# Fitting a minibinder to yeast triacylglycerol lipase 3

An isoleucine on one of the target's helices sits in a collar of hydrophobic side chains from the starting binder's first and second helices. That target is the PNPLA domain of triacylglycerol lipase 3 from Saccharomyces cerevisiae, and the binder is a three-helix design of 66 residues. Every structure here, and every verdict on whether binding rises, falls or holds, is computed rather than measured.

Target sequence: LILQGGSLFGLFHLGVIRGLLLQDLMPNIISGSSMGACVASLFGCLSNEQLKQLLTDDNLLNIIKNDVDLLKSCGYGNLEQHLNLGTLIQNLIHHGYSQDVYLFIRFVMKYIVKEKTFEEVYQITGKVFNIVIHPTDKSCPNLLNYVTTPNVLIKSAIECSLGSGVISEDTSLLCKNLENEIEPFLNIN

Starting binder: GGAWRELMEILEKIEEKSKRTPDKEFIAFAYFMLFLFAMSNYNNGKITEEQFIELSEGMEEKIERL

Modelled complex:
């Protein structure tokens, strides 16, 4: 029986993803680093079928290659080369935080997360995931998820977890109100 | 074949990098990217299920030691 996406993802979805992203990356995410937030969002915002499809037949790379504006904004000029995940990882290893990391973050935000809230994603996928932030306003929760912040935009949570100057100069949590309009998140705590 | 060798080479490079950098978050992210690459290769039939499980278990163990 090959339940690779299901069985292995079940392990990653319930315990291991939390172990890899929330517990092992969480010390650094808790300290304000947020690459784990992007990874958690990739897994949390897609159904297992959607994720498998994204990772089959180079679909992820084809989406990136066809978005010239995204590539230019991350410093890529010409993609006549054979870009694959292996070359992205090797560039990551060699350069550290590089334009390939920014490309991954922007891809996740643009194509995976979009303008969805934690509750909307839960309704679509049935998955629960957490984003950890270190807010300066103590009324704001540290752990953002479907339960604590159902109406918060996941992209704003990622931006806040990454911190100012990585993707956005102004990192503020945003939410959807009852009219589905985006507004600043106000925590009553 | 070639896909398995590439994955193992990248795994070795991440491990070498981990010895020279204290940035555990970066190293864990690199292992996660390798996991995505391994899953893509498995979904595309370029590595076996046994190879994918072996690599995934190896990465999990290394991440736990961070």
């Amino acid at each position: 029986l090959i339940l690779q996406g299901g069985s292995l993802f079940g392990l990653f979805h319930l315990g291991v993803i939390r172990g890899l992203l929330l517990q092992d990356l969480m010390p650094n995410i808790i300290s304000g680093s947020s690459m784990g937030a992007c990874v958690a969002s990739l897994f949390g915002c897609l159904s297992n079928e959607q994720l498998k499809q994204l990772l089959t037949d180079d679909n992820l790379l084809n989406i990136i290659k066809n978005d010239v504006d995204l590539l230019k904004s991350c410093g890529y000029g010409n993609l006549e080369q054979h870009l694959n995940l292996g070359t992205l990882i090797q560039n990551l290893i060699h350069h550290g935080y590089s334009q390939d990391v920014y490309l991954f973050i922007r891809f996740v935000m643009k194509y995976i997360v979009k303008e969805k809230t934690f509750e909307e994603v839960y309704q679509i996928t049935g998955k629960v995931f957490n984003i950890v932030i270190h807010p300066t306003d103590k009324s704001c929760p540290n752990l953002l998820n479907y339960v604590t912040t159902p109406n918060v935009l996941i992209k704003s949570a990622i931006e806040c977890s990454l911190g100012s100057g990585v993707i956005s100069e102004d990192t503020s949590l945003l939410c959807k109100n009852l009219e589905n309009e985006i507004e600043p998140f106000l925590n009553i705590n | 074949g070639g896909a398995w060798r590439e994955l193992m080479e990248i795994l070795e490079k991440i491990e070498e990098k981990s010895k020279r950098t204290p940035d555990k978050e970066f190293i864990a992210f690199a292992y996660f990217m390798l996991f995505l690459f391994a899953m893509s290769n498995y979904n595309n039939g370029k590595i076996t299920e046994e190879q994918f499980i072996e690599l995934s278990e190896g990465m999990e163990e290394k991440i736990e030691r961070l």

Swaps are always in the binder. Each mutant is built on and compared with the baseline, the best design so far.

## Around target Ile89 and Val39

Is M33L+F37Y a gain-of-affinity change? No, it is predicted to reduce affinity. On binder helix 2, Leu33 keeps target Ile89 but trades Phe104 for Leu92, while binder Tyr37 leaves target Ile89 for Asn84. Binder Lys13 also loses its hydrogen bond to target Gln90, so the cost may be spread across the patch.

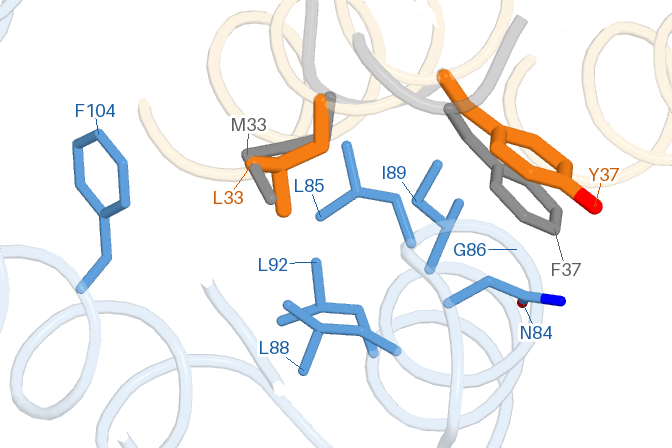
F37Y and M33L, with old side chains gray and new ones orange, beside target Asn84, Ile89, Leu92 and Phe104 in blue. Dashes in these pictures mark polar contacts in a single prediction; some don't hold up in repeat predictions, and the text doesn't count them.

Is I10L+K13E+F32E worth making? Probably not; binding is predicted to fall sharply. No reliable pose emerges. Binder Phe32 rests on target Val39 and Phe43 in the baseline, and burying a charge there could be costly, though the helix 1 swaps may contribute.

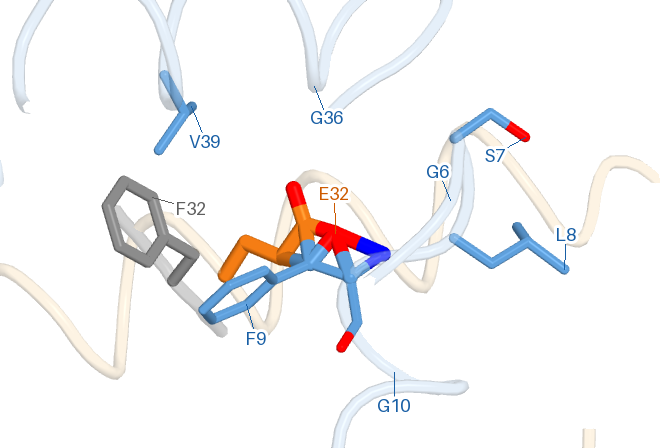
F32E with target Leu8, Phe9, Gly36 and Val39.

How would binding shift if the binder took on E49L? It would probably not shift, according to the prediction. On binder helix 3, Glu49 has no steady partner, whereas leucine reaches target Leu22. A lost hydrogen bond from binder Asn44 to the target's Asp57 backbone may offset that, and the swap is left behind.

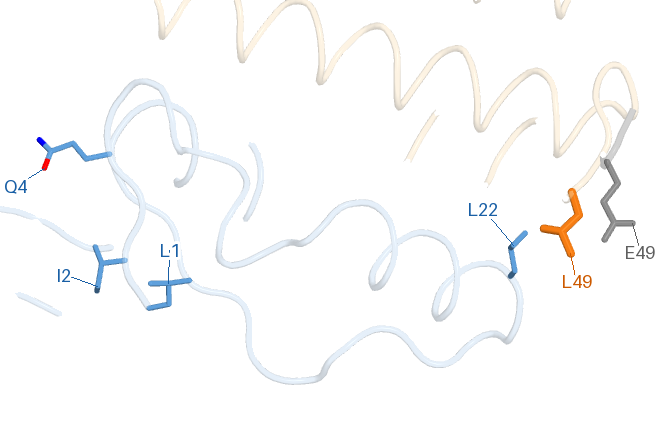
E49L with target Leu1, Ile2, Gln4 and Leu22.

With F32L+N44R+E49S, is binding tightened or loosened? Greatly loosened, by the look of the prediction. The binder gives up its ring at 32 and the asparagine that bonds to target Asp57, but without a dependable pose the cause stays open.

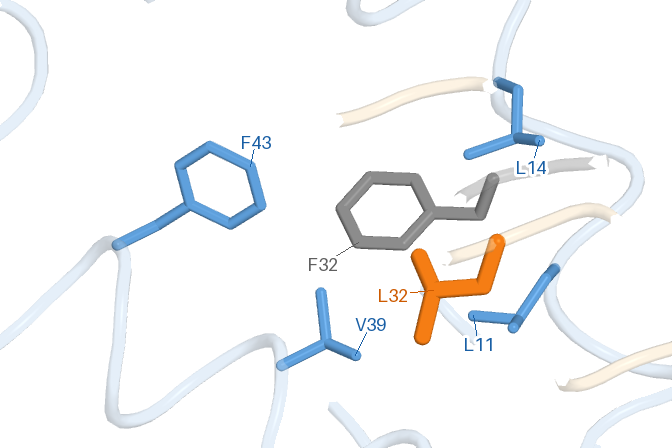
F32L with target Leu11, Leu14, Val39 and Phe43.

## Along the binder's second helix

Following M33L+F35L+F37Y, how does the binder compare with the baseline? It is predicted to bind comparably, so the baseline stays. The pose shifts, and binder Leu35 meets target Leu14 and Arg18, whereas the phenylalanine met target Phe12. Since M33L+F37Y alone fares worse, F35L seems to compensate in this setting.

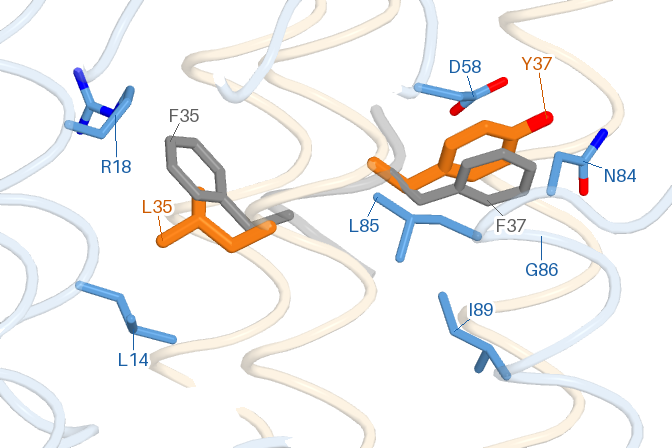
F37Y and F35L with target Leu14, Arg18, Leu85 and Gly86.

What is the call on K13Q+M33L+F35L: keep, cut, or indifferent? Cut; predicted binding worsens. These swaps alter the binder's partners for target Gln90, Phe104 and Phe12, but the mutant's placement is too uncertain to show which matters.

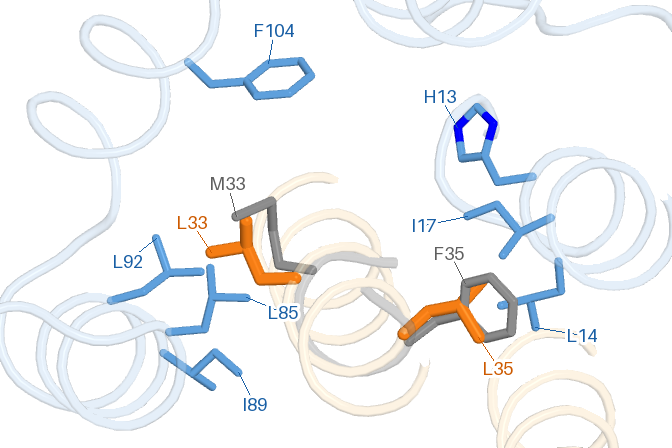
F35L and M33L with target Leu14, Ile17, Ile89 and Phe104.

Does M33L+Y42F+E64M bring a gain in affinity? No, computed affinity drops. Of the replaced binder residues, only Met33 has steady contacts, with target Ile89 and Phe104. That makes it a suspect, but there is no trustworthy pose to check.

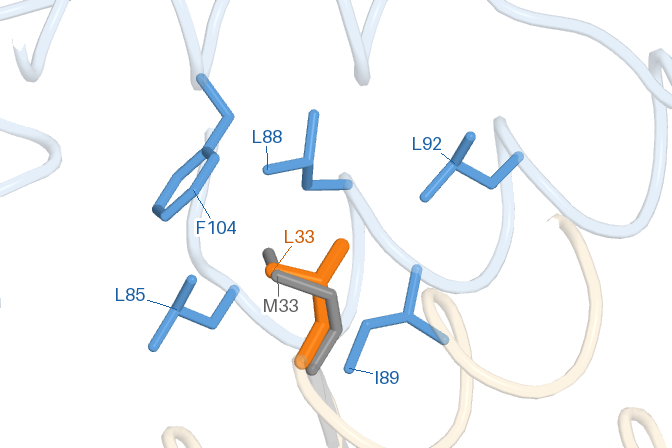
M33L with target Leu88, Ile89, Leu92 and Phe104.

Would K13F+F29Y+N44Y be worth it? Probably not; a large fall in binding is predicted. Binder Phe29 nestles among target Met35, Leu92, Val101 and Phe104, where an added hydroxyl might find no partner. The other swaps replace hydrogen-bonding residues, and the unresolved pose cannot separate these explanations.

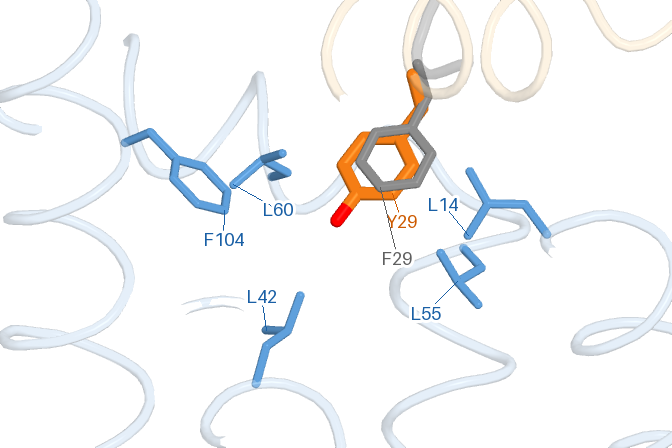
F29Y, with the old binder laid onto the new pose, near target Leu14, Leu42, Leu55 and Phe104.

How would binding respond to M39N? It would likely weaken, the prediction says. Binder Met39 lies against target Leu55, and a shorter, polar asparagine presumably covers that leucine poorly. The mutant's own contacts are uncertain.

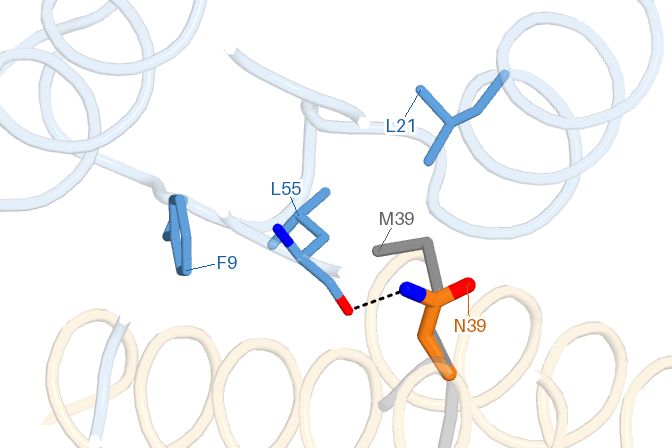
M39N with target Phe9, Leu21 and Leu55.

Does S40Q tighten or loosen binding? It is predicted to tighten it, and this mutant becomes the baseline. Binder Ser40 touches target Leu55 and hydrogen-bonds to its backbone. Glutamine keeps the packing while binder Asn43 takes over the bond, so the longer side chain may seat this end of the helix better.

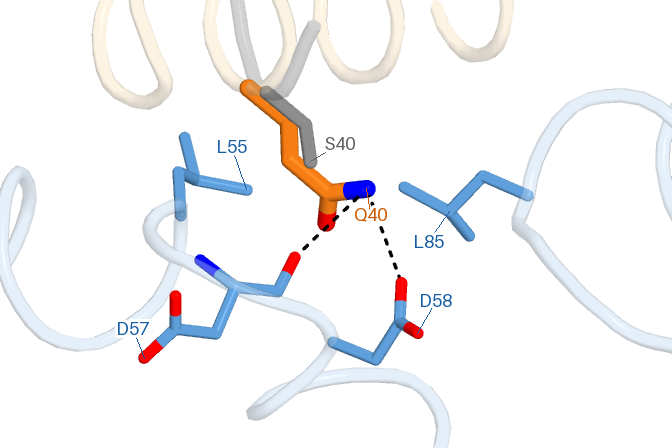
S40Q with target Leu55, Asp57, Asp58 and Leu85.

## The first helix and the middle of the site

Following I10W+E49D, how does the binder compare with the baseline? It is predicted to bind far worse. Binder Trp10 keeps the isoleucine's contacts with target Gly86, Ile89 and Gln90 and adds Ile93, while binder position 49 stays unengaged. However, binder Lys13 loses its bond to target Gln90, and binder Met33 leaves target Ile89, hinting that the bulky ring disturbs its neighbors.

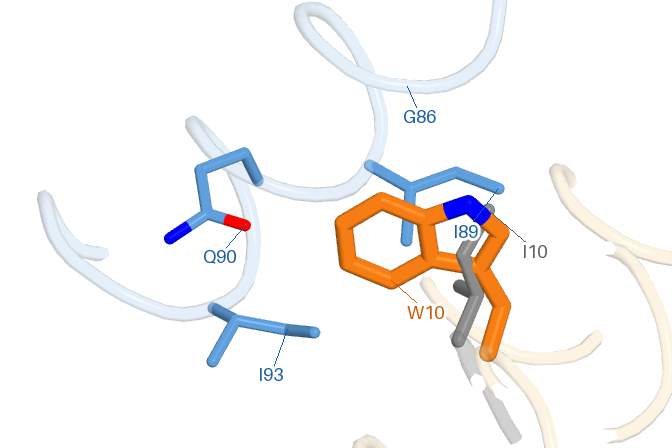
I10W with target Gly86, Ile89, Gln90 and Ile93.

Is F32Q+Y42F one to keep, cut, or shrug at? Keep; predicted binding improves greatly, giving a new baseline. Binder Phe32 lies on target Phe12, Val39, Phe43 and Phe104. In a shifted pose, the glutamine retains target Val39 and hydrogen-bonds to the backbone of target Ile29 and Gly36. Its neutral amide may satisfy backbone groups that a ring cannot. Binder Phe42 also gains a contact, with target His13, so neither swap gets sole credit.

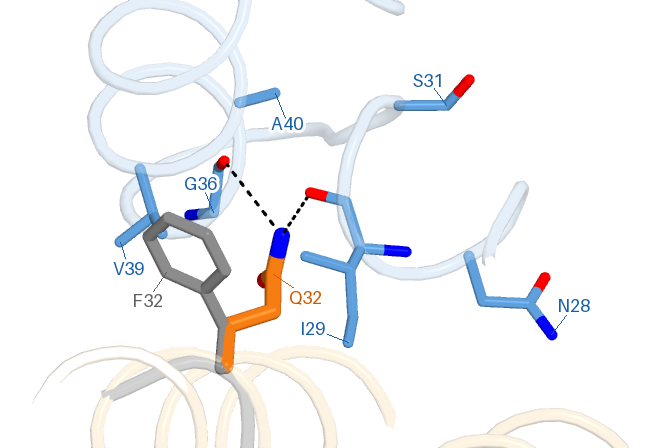
F32Q, with the old binder laid onto the new pose, beside target Ile29, Ser31, Gly36 and Val39.

Is K13Q+F37Y+E64M a gain-of-affinity change? Yes, predicted affinity improves slightly, and all three swaps carry forward. Binder Tyr37 keeps the phenylalanine's hold on target Leu85, Gly86 and Ile89. Binder positions 13 and 64 give up hydrogen bonds to target Gln90 and Asn28, respectively, so the contacts do not explain the gain.

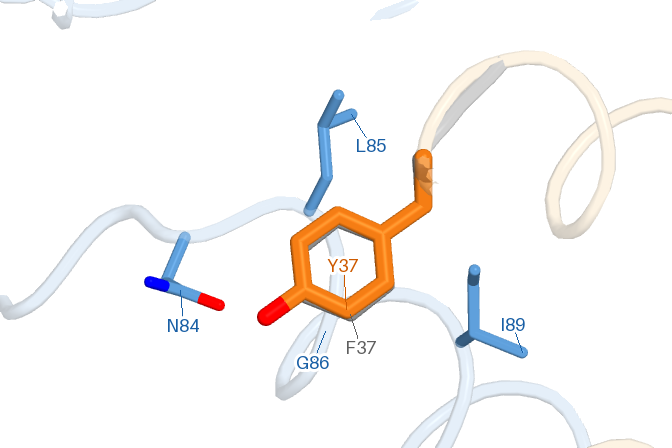
F37Y with target Asn84, Leu85, Gly86 and Ile89.

## From target Asn28 across to Phe104

Is E60M worth making? Not for binding; no change is expected, and the baseline stands. Binder Glu60 hydrogen-bonds to target Asn28 and the backbone of target Asn28 and Ile29. Methionine instead leans on target Leu21 and Leu25, apparently an even trade of polar bonds for hydrophobic contact.

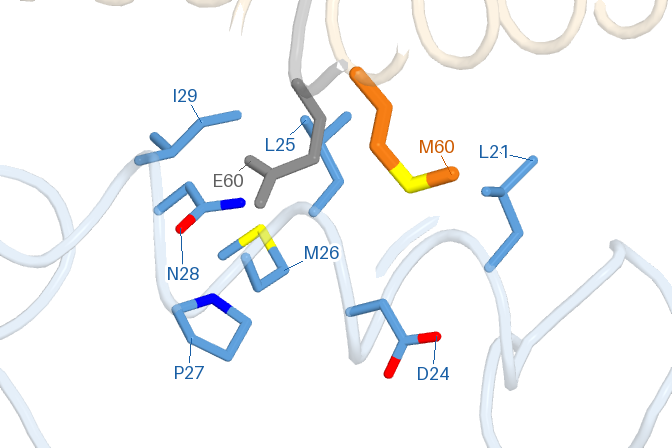
E60M with target Leu21, Leu25, Asn28 and Ile29.

How would binding shift with I10L+Q32A? It is predicted to weaken. The pose moves, and binder Leu10 still touches target Ile89. Binder Ala32 keeps only target Val39, losing glutamine's bonds to the backbone of target Ile29, Ser31 and Gly36. That loss seems the likelier cause.

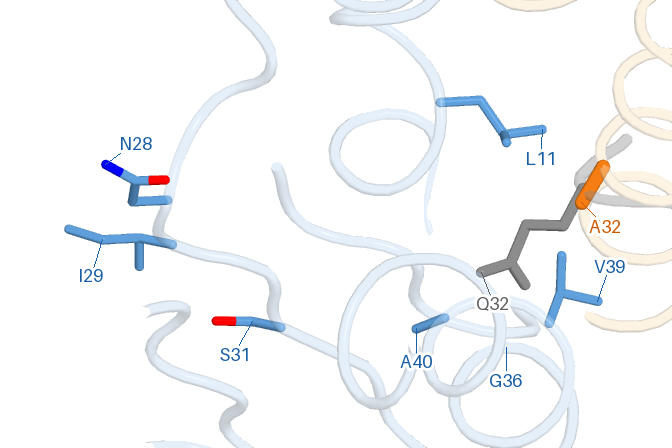
Q32A with target Ile29, Ser31, Gly36 and Val39.

With Q32W+S56Y, is binding tightened or loosened? Much loosened, as modelled. Binder Trp32 abandons glutamine's backbone partners for a bond to the target's Gly5 backbone, and binder position 56 moves from target Met26 to Leu8, Phe12 and Leu25. Two larger rings may force the binder into its shifted pose.

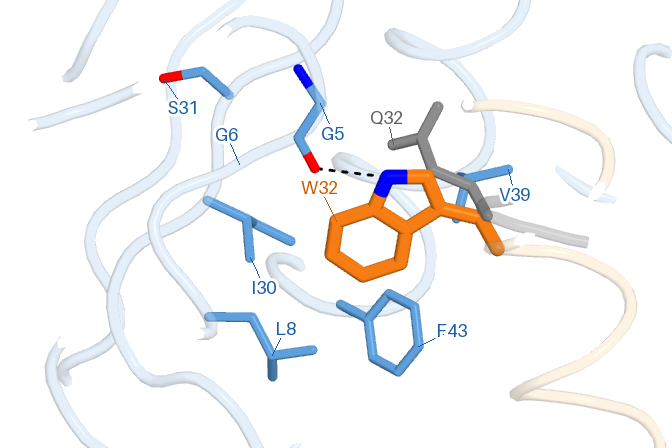
Q32W with target Gly5, Ile30, Val39 and Phe43.

Following M33L+E60A, how does the binder measure up to the baseline? It is expected to bind comparably, and neither swap is kept. Binder Leu33 loses target Val39 but holds Leu88, Ile89 and Phe104. Binder Ala60 touches target Gln23 and Leu25 without glutamate's hydrogen bonds, again suggesting that those bonds are dispensable.

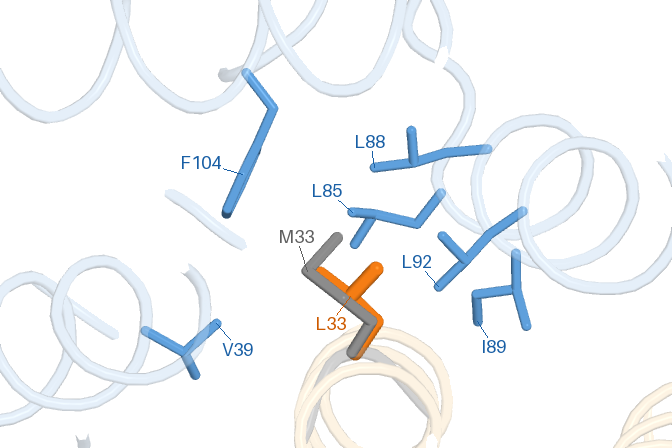
M33L with target Val39, Leu88, Ile89 and Phe104.

What is the call on K17L+Q32V+I53L: keep, cut, or indifferent? Cut; computed binding worsens sharply. As the pose shifts, binder Val32 touches target Val39 but cannot make glutamine's side-chain hydrogen bonds. Binder Leu17 merely rests on target Ile93, whose backbone the lysine bonds to, and binder position 53 keeps target Arg18. Losing polar anchors at both 17 and 32 could explain the drop.

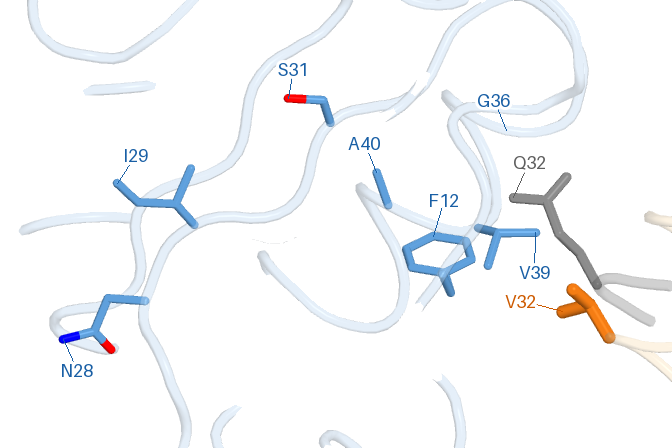
Q32V with target Ile29, Ser31, Gly36 and Val39.

Does M33W+N43W raise affinity? No, it is predicted to reduce it greatly. Binder Trp33 leaves target Val39 and spreads onto Leu85, Leu92 and Val101. Binder Trp43 lies on target Leu51, Lys52 and Leu55, forfeiting asparagine's bonds to target Thr56 and the Lys52 backbone. The added surface apparently fails to repay the lost bonds or possible crowding.

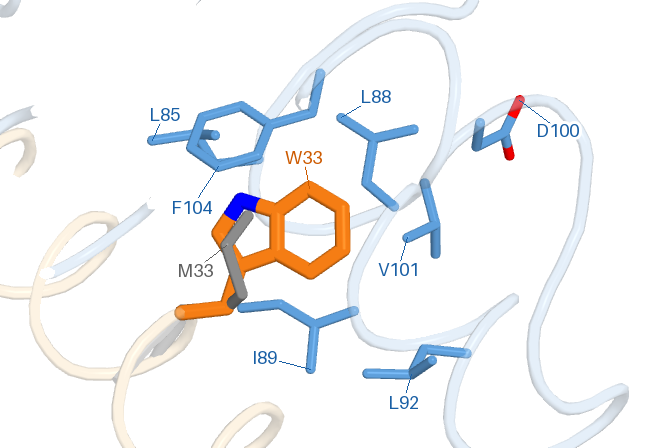
M33W with target Leu85, Ile89, Leu92, Val101 and Phe104.

## The whole interface

The best design carries K13Q+F32Q+F37Y+S40Q+Y42F+E64M. Its interface is modelled with confidence, and it is predicted to bind far better than the start.

Final binder: GGAWRELMEILEQIEEKSKRTPDKEFIAFAYQMLFLYAMQNFNNGKITEEQFIELSEGMEEKIMRL

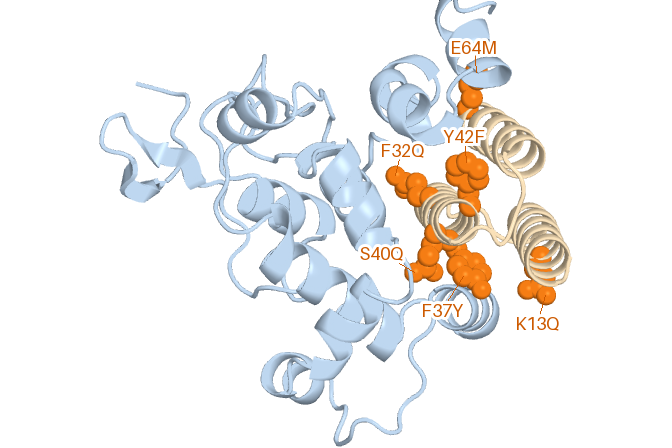
The final complex, with the target pale blue, the binder pale orange and side chains that differ from the start as orange spheres.

The predictions favor a hydrophobic face on binder helix 2. Its Phe26, Phe29, Met33 and Tyr37 cover the target's Leu85, Ile89, Leu92 and Phe104 patch, and its Leu36 and Met39 cover target Phe43 and Leu55. On helix 1, binder Ile10 and Ile14 flank this face against target Ile89 and Ile93.

They also favor neutral amides at particular binder positions. Gln40, beside target Leu55, gives a predicted gain on its own. Gln32 reaches the target backbone at Ile29, Ser31 and Gly36, and every mutant replacing it fares worse, though always alongside other swaps. Binder Lys17, Asn43 and Asn44 add backbone bonds at the edges, while position 60 tolerates glutamate, methionine or alanine.

The predictions argue against a short polar residue at binder position 39. Less directly, because those swaps come in groups, they disfavor a charged or purely hydrophobic side chain at 32, tyrosine at 29, and tryptophan at 10, 32, 33 or 43.